The target was procollagen-lysine 5-dioxygenase from Bilateria, an enzyme that hydroxylates lysines in collagen.

Target sequence: MCVFQDEELPEACKKDPECDYYFSIDSDVALTNPDTLRILIEENKSVIAPMLSKHGKLWSNFWGALSPEGFYSRSEDYIEIVQGKRMGLWNVPYITQAYLIKGSVLRSKLSQVSLYVDQEMDPDMVFCRSIRDQGVFMFVSNRDEFGRLVASSNFNTSRLHPDMWQIFDNPVDWKEKYISANYSKIFEDDKSFVEQPCPDVYWFPAFSEKMCDHLVETMEDNGGWSGGSHKDERLAGGYENVPTVDIHMNQIGFEKEWLKFLKEYIVPVTEKLYPGYYPKAQAIMNFVVRYRPDEQPSLRPHHDSSTFTINIALNSKGTDYEGGGCRFLRYDCKVESPRKGWSFMHPGRLTHYHEGLPTTRGTRYIMVSFVDP

Starting minibinder, 75 residues: MEVFIAMLKSDVKTFKRMIKELNRDLGTNIEILQIQRPANTDRAAVPADMEPEELEIYEEGFERYGIPVKVLEVV

Structure prediction before any mutation:
Amino acid sequence: MCVFQDEELPEACKKDPECDYYFSIDSDVALTNPDTLRILIEENKSVIAPMLSKHGKLWSNFWGALSPEGFYSRSEDYIEIVQGKRMGLWNVPYITQAYLIKGSVLRSKLSQVSLYVDQEMDPDMVFCRSIRDQGVFMFVSNRDEFGRLVASSNFNTSRLHPDMWQIFDNPVDWKEKYISANYSKIFEDDKSFVEQPCPDVYWFPAFSEKMCDHLVETMEDNGGWSGGSHKDERLAGGYENVPTVDIHMNQIGFEKEWLKFLKEYIVPVTEKLYPGYYPKAQAIMNFVVRYRPDEQPSLRPHHDSSTFTINIALNSKGTDYEGGGCRFLRYDCKVESPRKGWSFMHPGRLTHYHEGLPTTRGTRYIMVSFVDP
Amino acid sequence: MEVFIAMLKSDVKTFKRMIKELNRDLGTNIEILQIQRPANTDRAAVPADMEPEELEIYEEGFERYGIPVKVLEVV
């Protein structure tokens, strides 16, 4: 059995009598079922697509109806099919993004057809109309879970950990992967999951270890760590710009996802810990800091330009680095043993003058957000 | 939210230019996924998935660039 796959044109399969199938898959498809190709082949259809949708959305890789004017739209059963309330093989007028075509059909009924080229019609519409014009039926299968349509970005294949970006499209699985298993315990009466190491400084579990690892790996894969030139545009009124070696969330195209995280997971904690504050989680300074003895090992005493600062430890003292930690000078109070995945939350203004203690060995990573009301 | 943006085929080139200029000027990454341009009509339809704040930006853009459109929610 010979399967031509991916971005090759079907013309290669047409010319090769040993080509049994042509499988097309676009870059915005994330297949999660390793049996996808086998399942589609076993359905034994001339043209078949796995059903794919955006998580939490009704957008999919098919349309169920076609108007006399040539516009595709939802059929009456579309929502039931996309939501999996009705399972089966569905004859449809339009498929896109991922599909399988029999090689024998390409060499017979479709042999003389230019599948993707027409002067007045887009390639996907040409594809579907051309196939229908030859009397070939197209099917979409939702009998199995095959995968998802992911939000298109400039280049999804450049992301080392694309699941990190899925907070909108797959919020339940994102939470399971990336939020601490102890997060919900912050809101229970048991005080063991919220500590107060310094006045108005709170310490609580935020990230899973996987989130910490994936964020660090993504930042190091991106590279381009600054020499500390970033500044907070809200520094009118005398707050210091203290340079750091960092990468901002917008440099990796993660800022929208980060703001969603702040809104969903940090705001409820702020409301609990600082009664009377109800922030919108508006933050324009969101960055990962790298500390090394041979780069920037420490951070001189300063005030943050935020209403509240969060500072999440991304790796482990003792294993990955020595030293580190934070000192709040006004209270002569320090935290020398940060916990991976745990967040400090503290006011950013005059009461919380602080410094980053020296990293004496290895590399320390933290995630910092300056959050305003 | 999920919408269709209906416009004249003759306005599609201007619409594409509008999106390119909005992305450049505002630092956004608005993506045009698919434009439906059937052969036997002068109309085009653009499916889009956008936040309400993004729709306001689009509506100002349509007025500024002179593109009469109809925004239809997908049911």

The site combined the target's aromatic W59, W63, F71, Y72 and Y94 with M125 and charged residues including K57, R74 and D122. All structures and outcomes here were computed, and none was checked by experiment. Each round was built on the baseline, the best design up to that point.

Round 1 tried Q36H in the binder's second strand, where glutamine hydrogen-bonded to the backbone of target Y72 and lay against Y72 and M125. Predicted affinity was far lower than the baseline's. The variant could not be placed reliably, perhaps because a rigid ring could not reproduce the reach of the flexible amide.

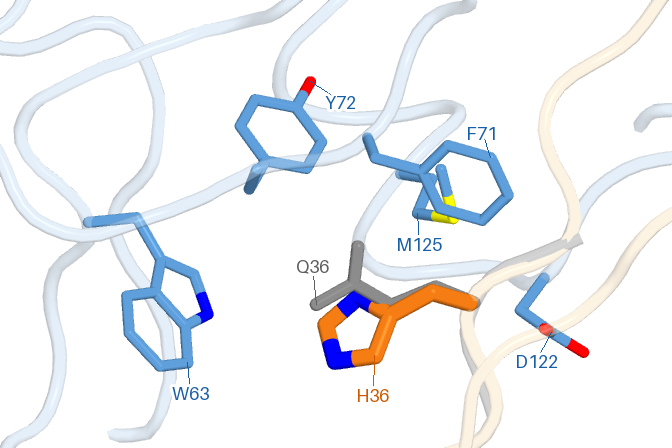
Q36H laid onto the earlier pose near target Y72 and M125, with the old side chain gray, the new one orange and target residues blue. Throughout, dashed lines are the polar contacts of just the one model drawn; the text follows the consensus of the predictions, so the two can differ.

Round 2 tested D49E/V75I. Binder D49 formed a salt bridge with target K57 and touched W59, while the backbone of binder V75 hydrogen-bonded to target R74. Modelled affinity was roughly retained, and the baseline stood. E49 kept the bridge but left W59, and I75 traded the hydrogen bond for packing against R74. Small gains and losses may have cancelled.

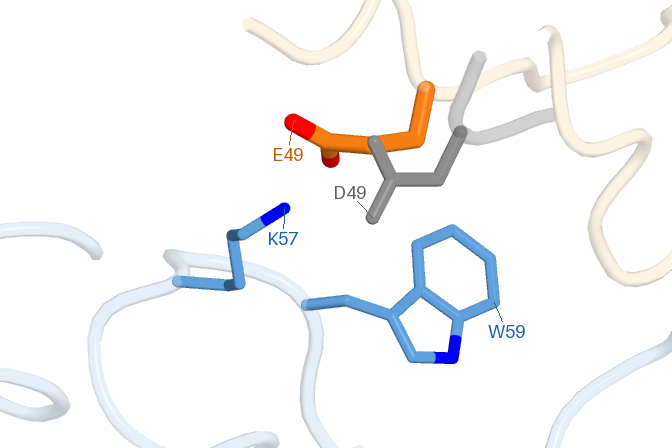
D49E beside target K57 and W59.

Round 3 introduced P47L/F62L. Binder P47, in the third strand, rested on target W59, while F62, in the binder's second helix, had no lasting target contact. With these substitutions, the target was expected to be held more tightly, and the variant became the baseline. L47 reached both W59 and W63, and binder Q34 gained contacts with both. L62 stayed off the interface. Fuller coverage of the tryptophans was a plausible cause, although neither substitution was tested alone.

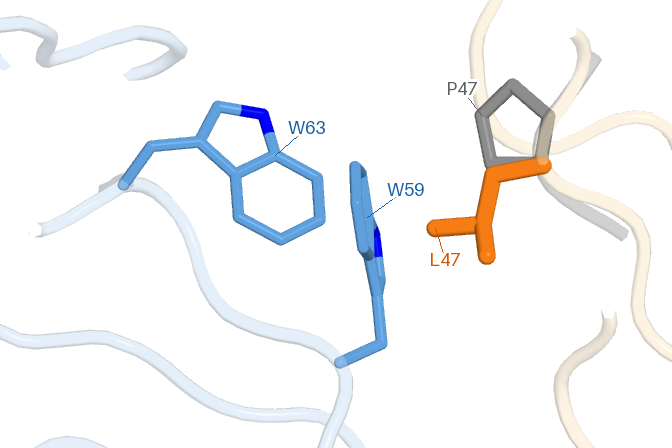
P47L beside target W59 and W63.

Round 4 made F4M/P38Y. Binder F4, in the first strand, lay against target W63, and the binder's loop residue P38 against target G70, F71 and M125. The pair was predicted to hinder binding greatly. No dependable pose emerged. Losing an aromatic contact or crowding the loop with tyrosine could each have been responsible.

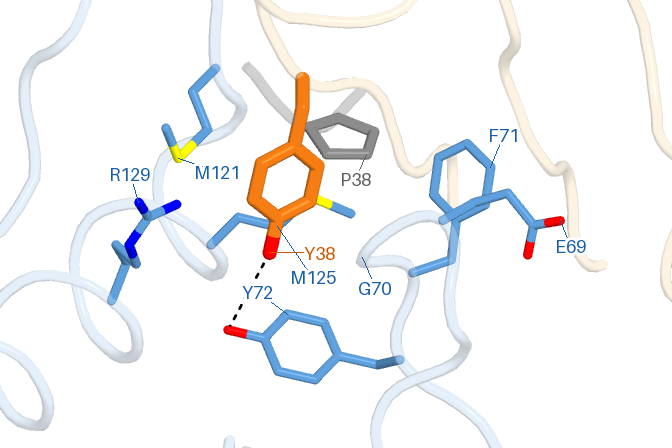
P38Y among target G70, F71 and M125.

Round 5 tried A48S/E73D, at binder positions in the third and fourth strands that lacked steady target contacts. Computed affinity was higher, and both substitutions entered the baseline. Neither new residue engaged the target steadily. Binder A6 gained a contact with target F71 as binder R43 lost one, and binder E2 lost its hydrogen bond to target L58. These shifts did not clearly explain the gain.

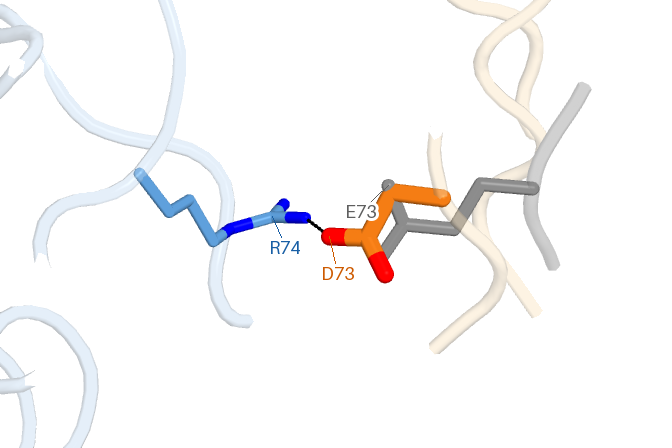
E73D shown with target R74.

Round 6 tested R37N, replacing a binder loop arginine that formed a salt bridge with target D122. Predicted affinity diminished, so arginine stayed. Asparagine hydrogen-bonded to the backbone of target E120 and D122, but these neutral contacts apparently could not replace a positive charge beside an acidic loop.

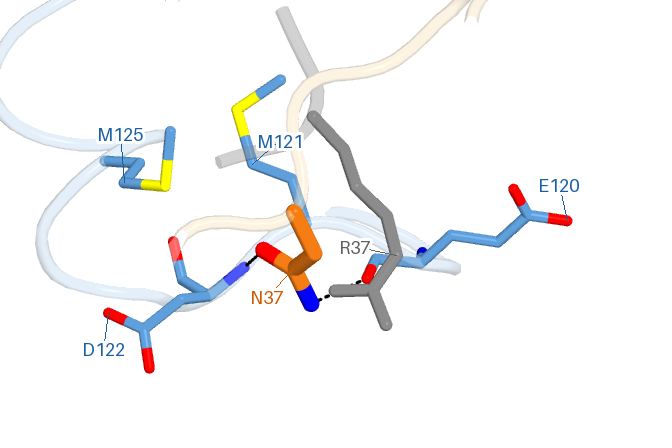
R37N near target E120, M121 and D122.

Round 7 introduced A44W in the binder's third strand, where alanine only grazed target F71. The modelled hold on the target was weaker, and the substitution was dropped. Tryptophan merely brushed target F71 and E120, so its bulk probably bought little burial. Binder K9 gained a salt bridge with E120, leaving the decline poorly explained by contacts.

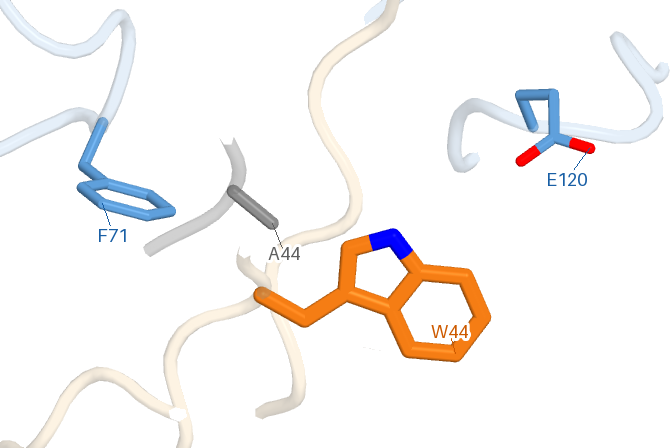
A44W near target F71 and E120.

Round 8 combined Q34T/R37L. Binder Q34, in the second strand, lay against target W59 and hydrogen-bonded to W63 and Y94, while binder R37 paired with target D122. For this binder, the combination was a large predicted hindrance. T34 kept only the W59 contact, and L37 just skimmed target E120, M121 and M125. The lost hydrogen bonds and salt bridge may both have contributed.

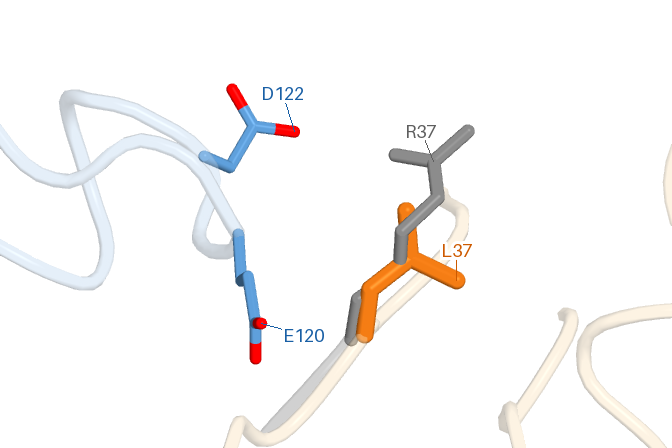
R37L beside target E120 and D122.

Round 9 tried Q34E/D73E, altering the binder glutamine that met target W59, W63 and Y94 and an aspartate with no steady partner. The variant's predicted affinity was far lower, and its placement was uncertain. Since earlier designs had accommodated E73, suspicion fell on Q34E, which may have put a poorly solvated charge among aromatic rings.

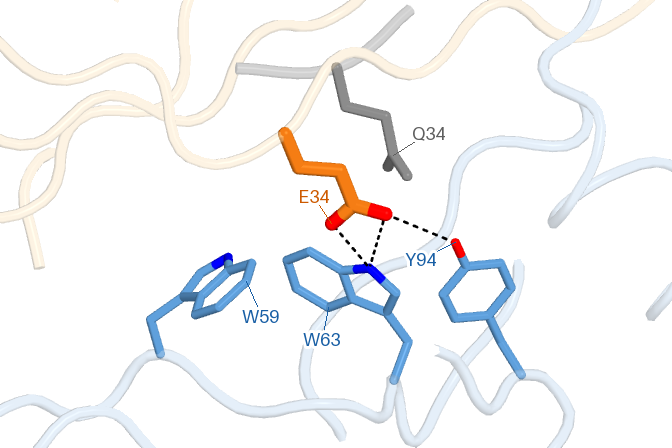
Q34E with target W59, W63 and Y94.

Round 10 made L47V, shortening the binder leucine that spanned target W59 and W63. Computed affinity was about unchanged, and the baseline kept leucine. Valine touched only W59, while several contacts elsewhere shifted. This suggested that reaching W63 from here was dispensable, and cautioned against crediting that contact for round 3.

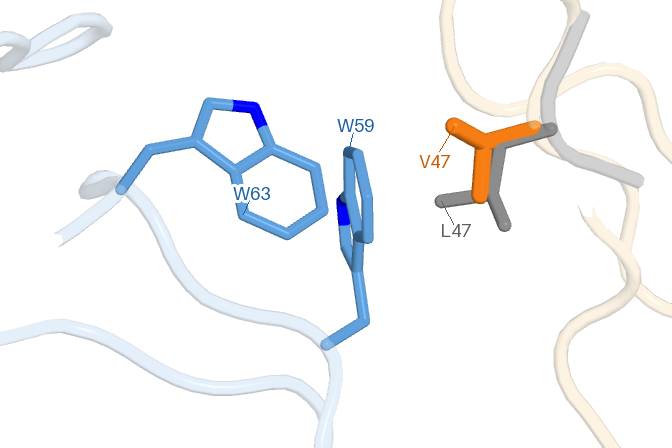
L47V beside target W59 and W63, with the old binder laid onto the new pose.

Round 11 tested R37F at the binder arginine that paired with target D122. The target was predicted to be held more weakly, and the baseline stood. Phenylalanine settled against target E120 and M121 but could form no salt bridge. As with asparagine, new neutral contacts seemed to be worth less than the charge pair.

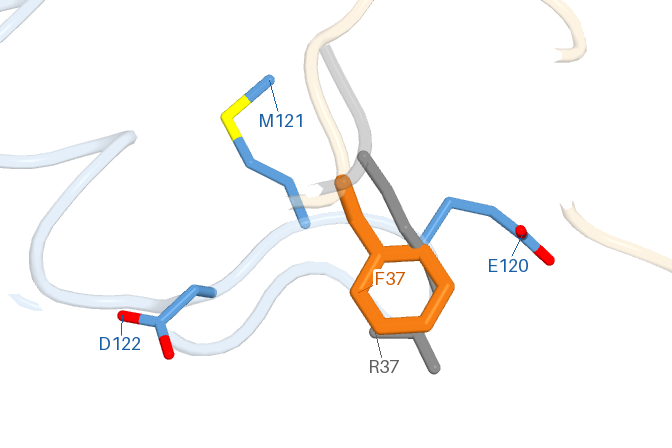
R37F near target E120, M121 and D122.

Round 12 introduced Q36M/A39K. Binder Q36 bonded to the backbone of target Y72 and touched M125, while A39, in the binder's loop, grazed target M121. The pair severely hindered modelled binding and gave no trustworthy pose. Methionine could not supply the amide's hydrogen bond, which fitted round 1, although the lysine might also have interfered.

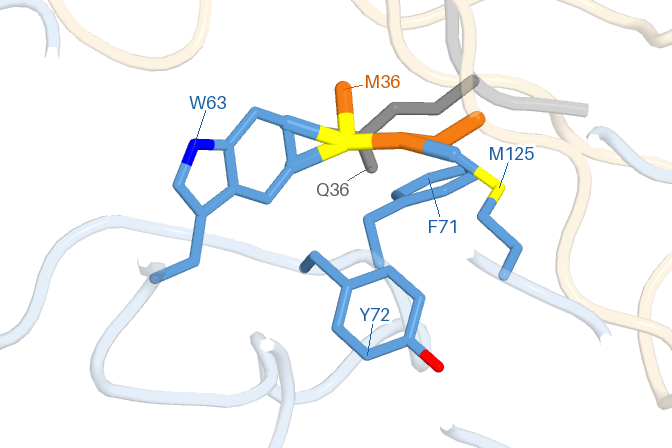
Q36M among target W63, F71, Y72 and M125.

Round 13 tried Q34H, at the binder glutamine that rested on target W59 and hydrogen-bonded to W63 and Y94. Predicted affinity was far higher, and the variant became the baseline. Histidine kept both hydrogen bonds, added one to target D124 and packed against all three aromatic residues. Binder A39 also settled against target M121. A flat ring able to donate and accept hydrogen bonds probably suited this pocket, where threonine seemed too short and glutamate may have been repelled by D124.

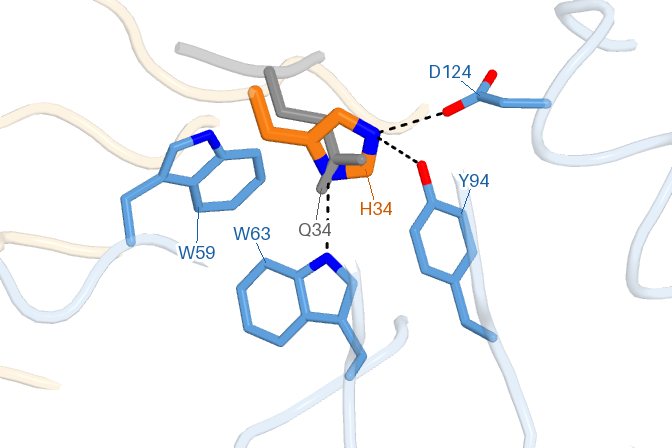
Q34H among target W59, W63, Y94 and D124.

The best design carried Q34H/P47L/A48S/F62L/E73D and was predicted to bind far better than the start, with a confidently modelled interface.

Final sequence: MEVFIAMLKSDVKTFKRMIKELNRDLGTNIEILHIQRPANTDRAAVLSDMEPEELEIYEEGLERYGIPVKVLDVV

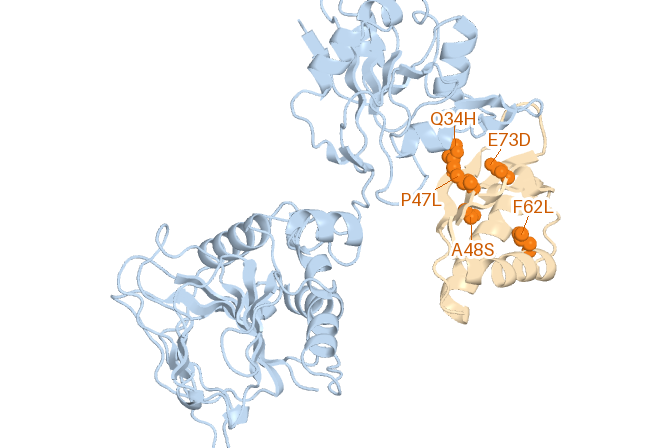
The final complex, with the target pale blue, the binder pale orange and side chains that differ from the start as orange spheres.

The predictions favored a binder that met this aromatic site with both packing and well-placed polar groups. The clearest preferences were histidine at binder position 34, facing target W59, W63, Y94 and D124, glutamine at 36 for the backbone of target Y72, and arginine at 37 for target D122. Either leucine or valine served at 47 against target W59, and either acidic residue at 49 paired with target K57. Binder F4 and P38 appeared worth keeping, although they were only changed together. Binder S48, L62 and D73 were carried forward without a clear interface role.

The predictions disfavored neutral replacements at 37, histidine at 36 and tryptophan at 44. Threonine or glutamate at 34 and methionine at 36 also looked best avoided, on the less certain evidence of paired substitutions.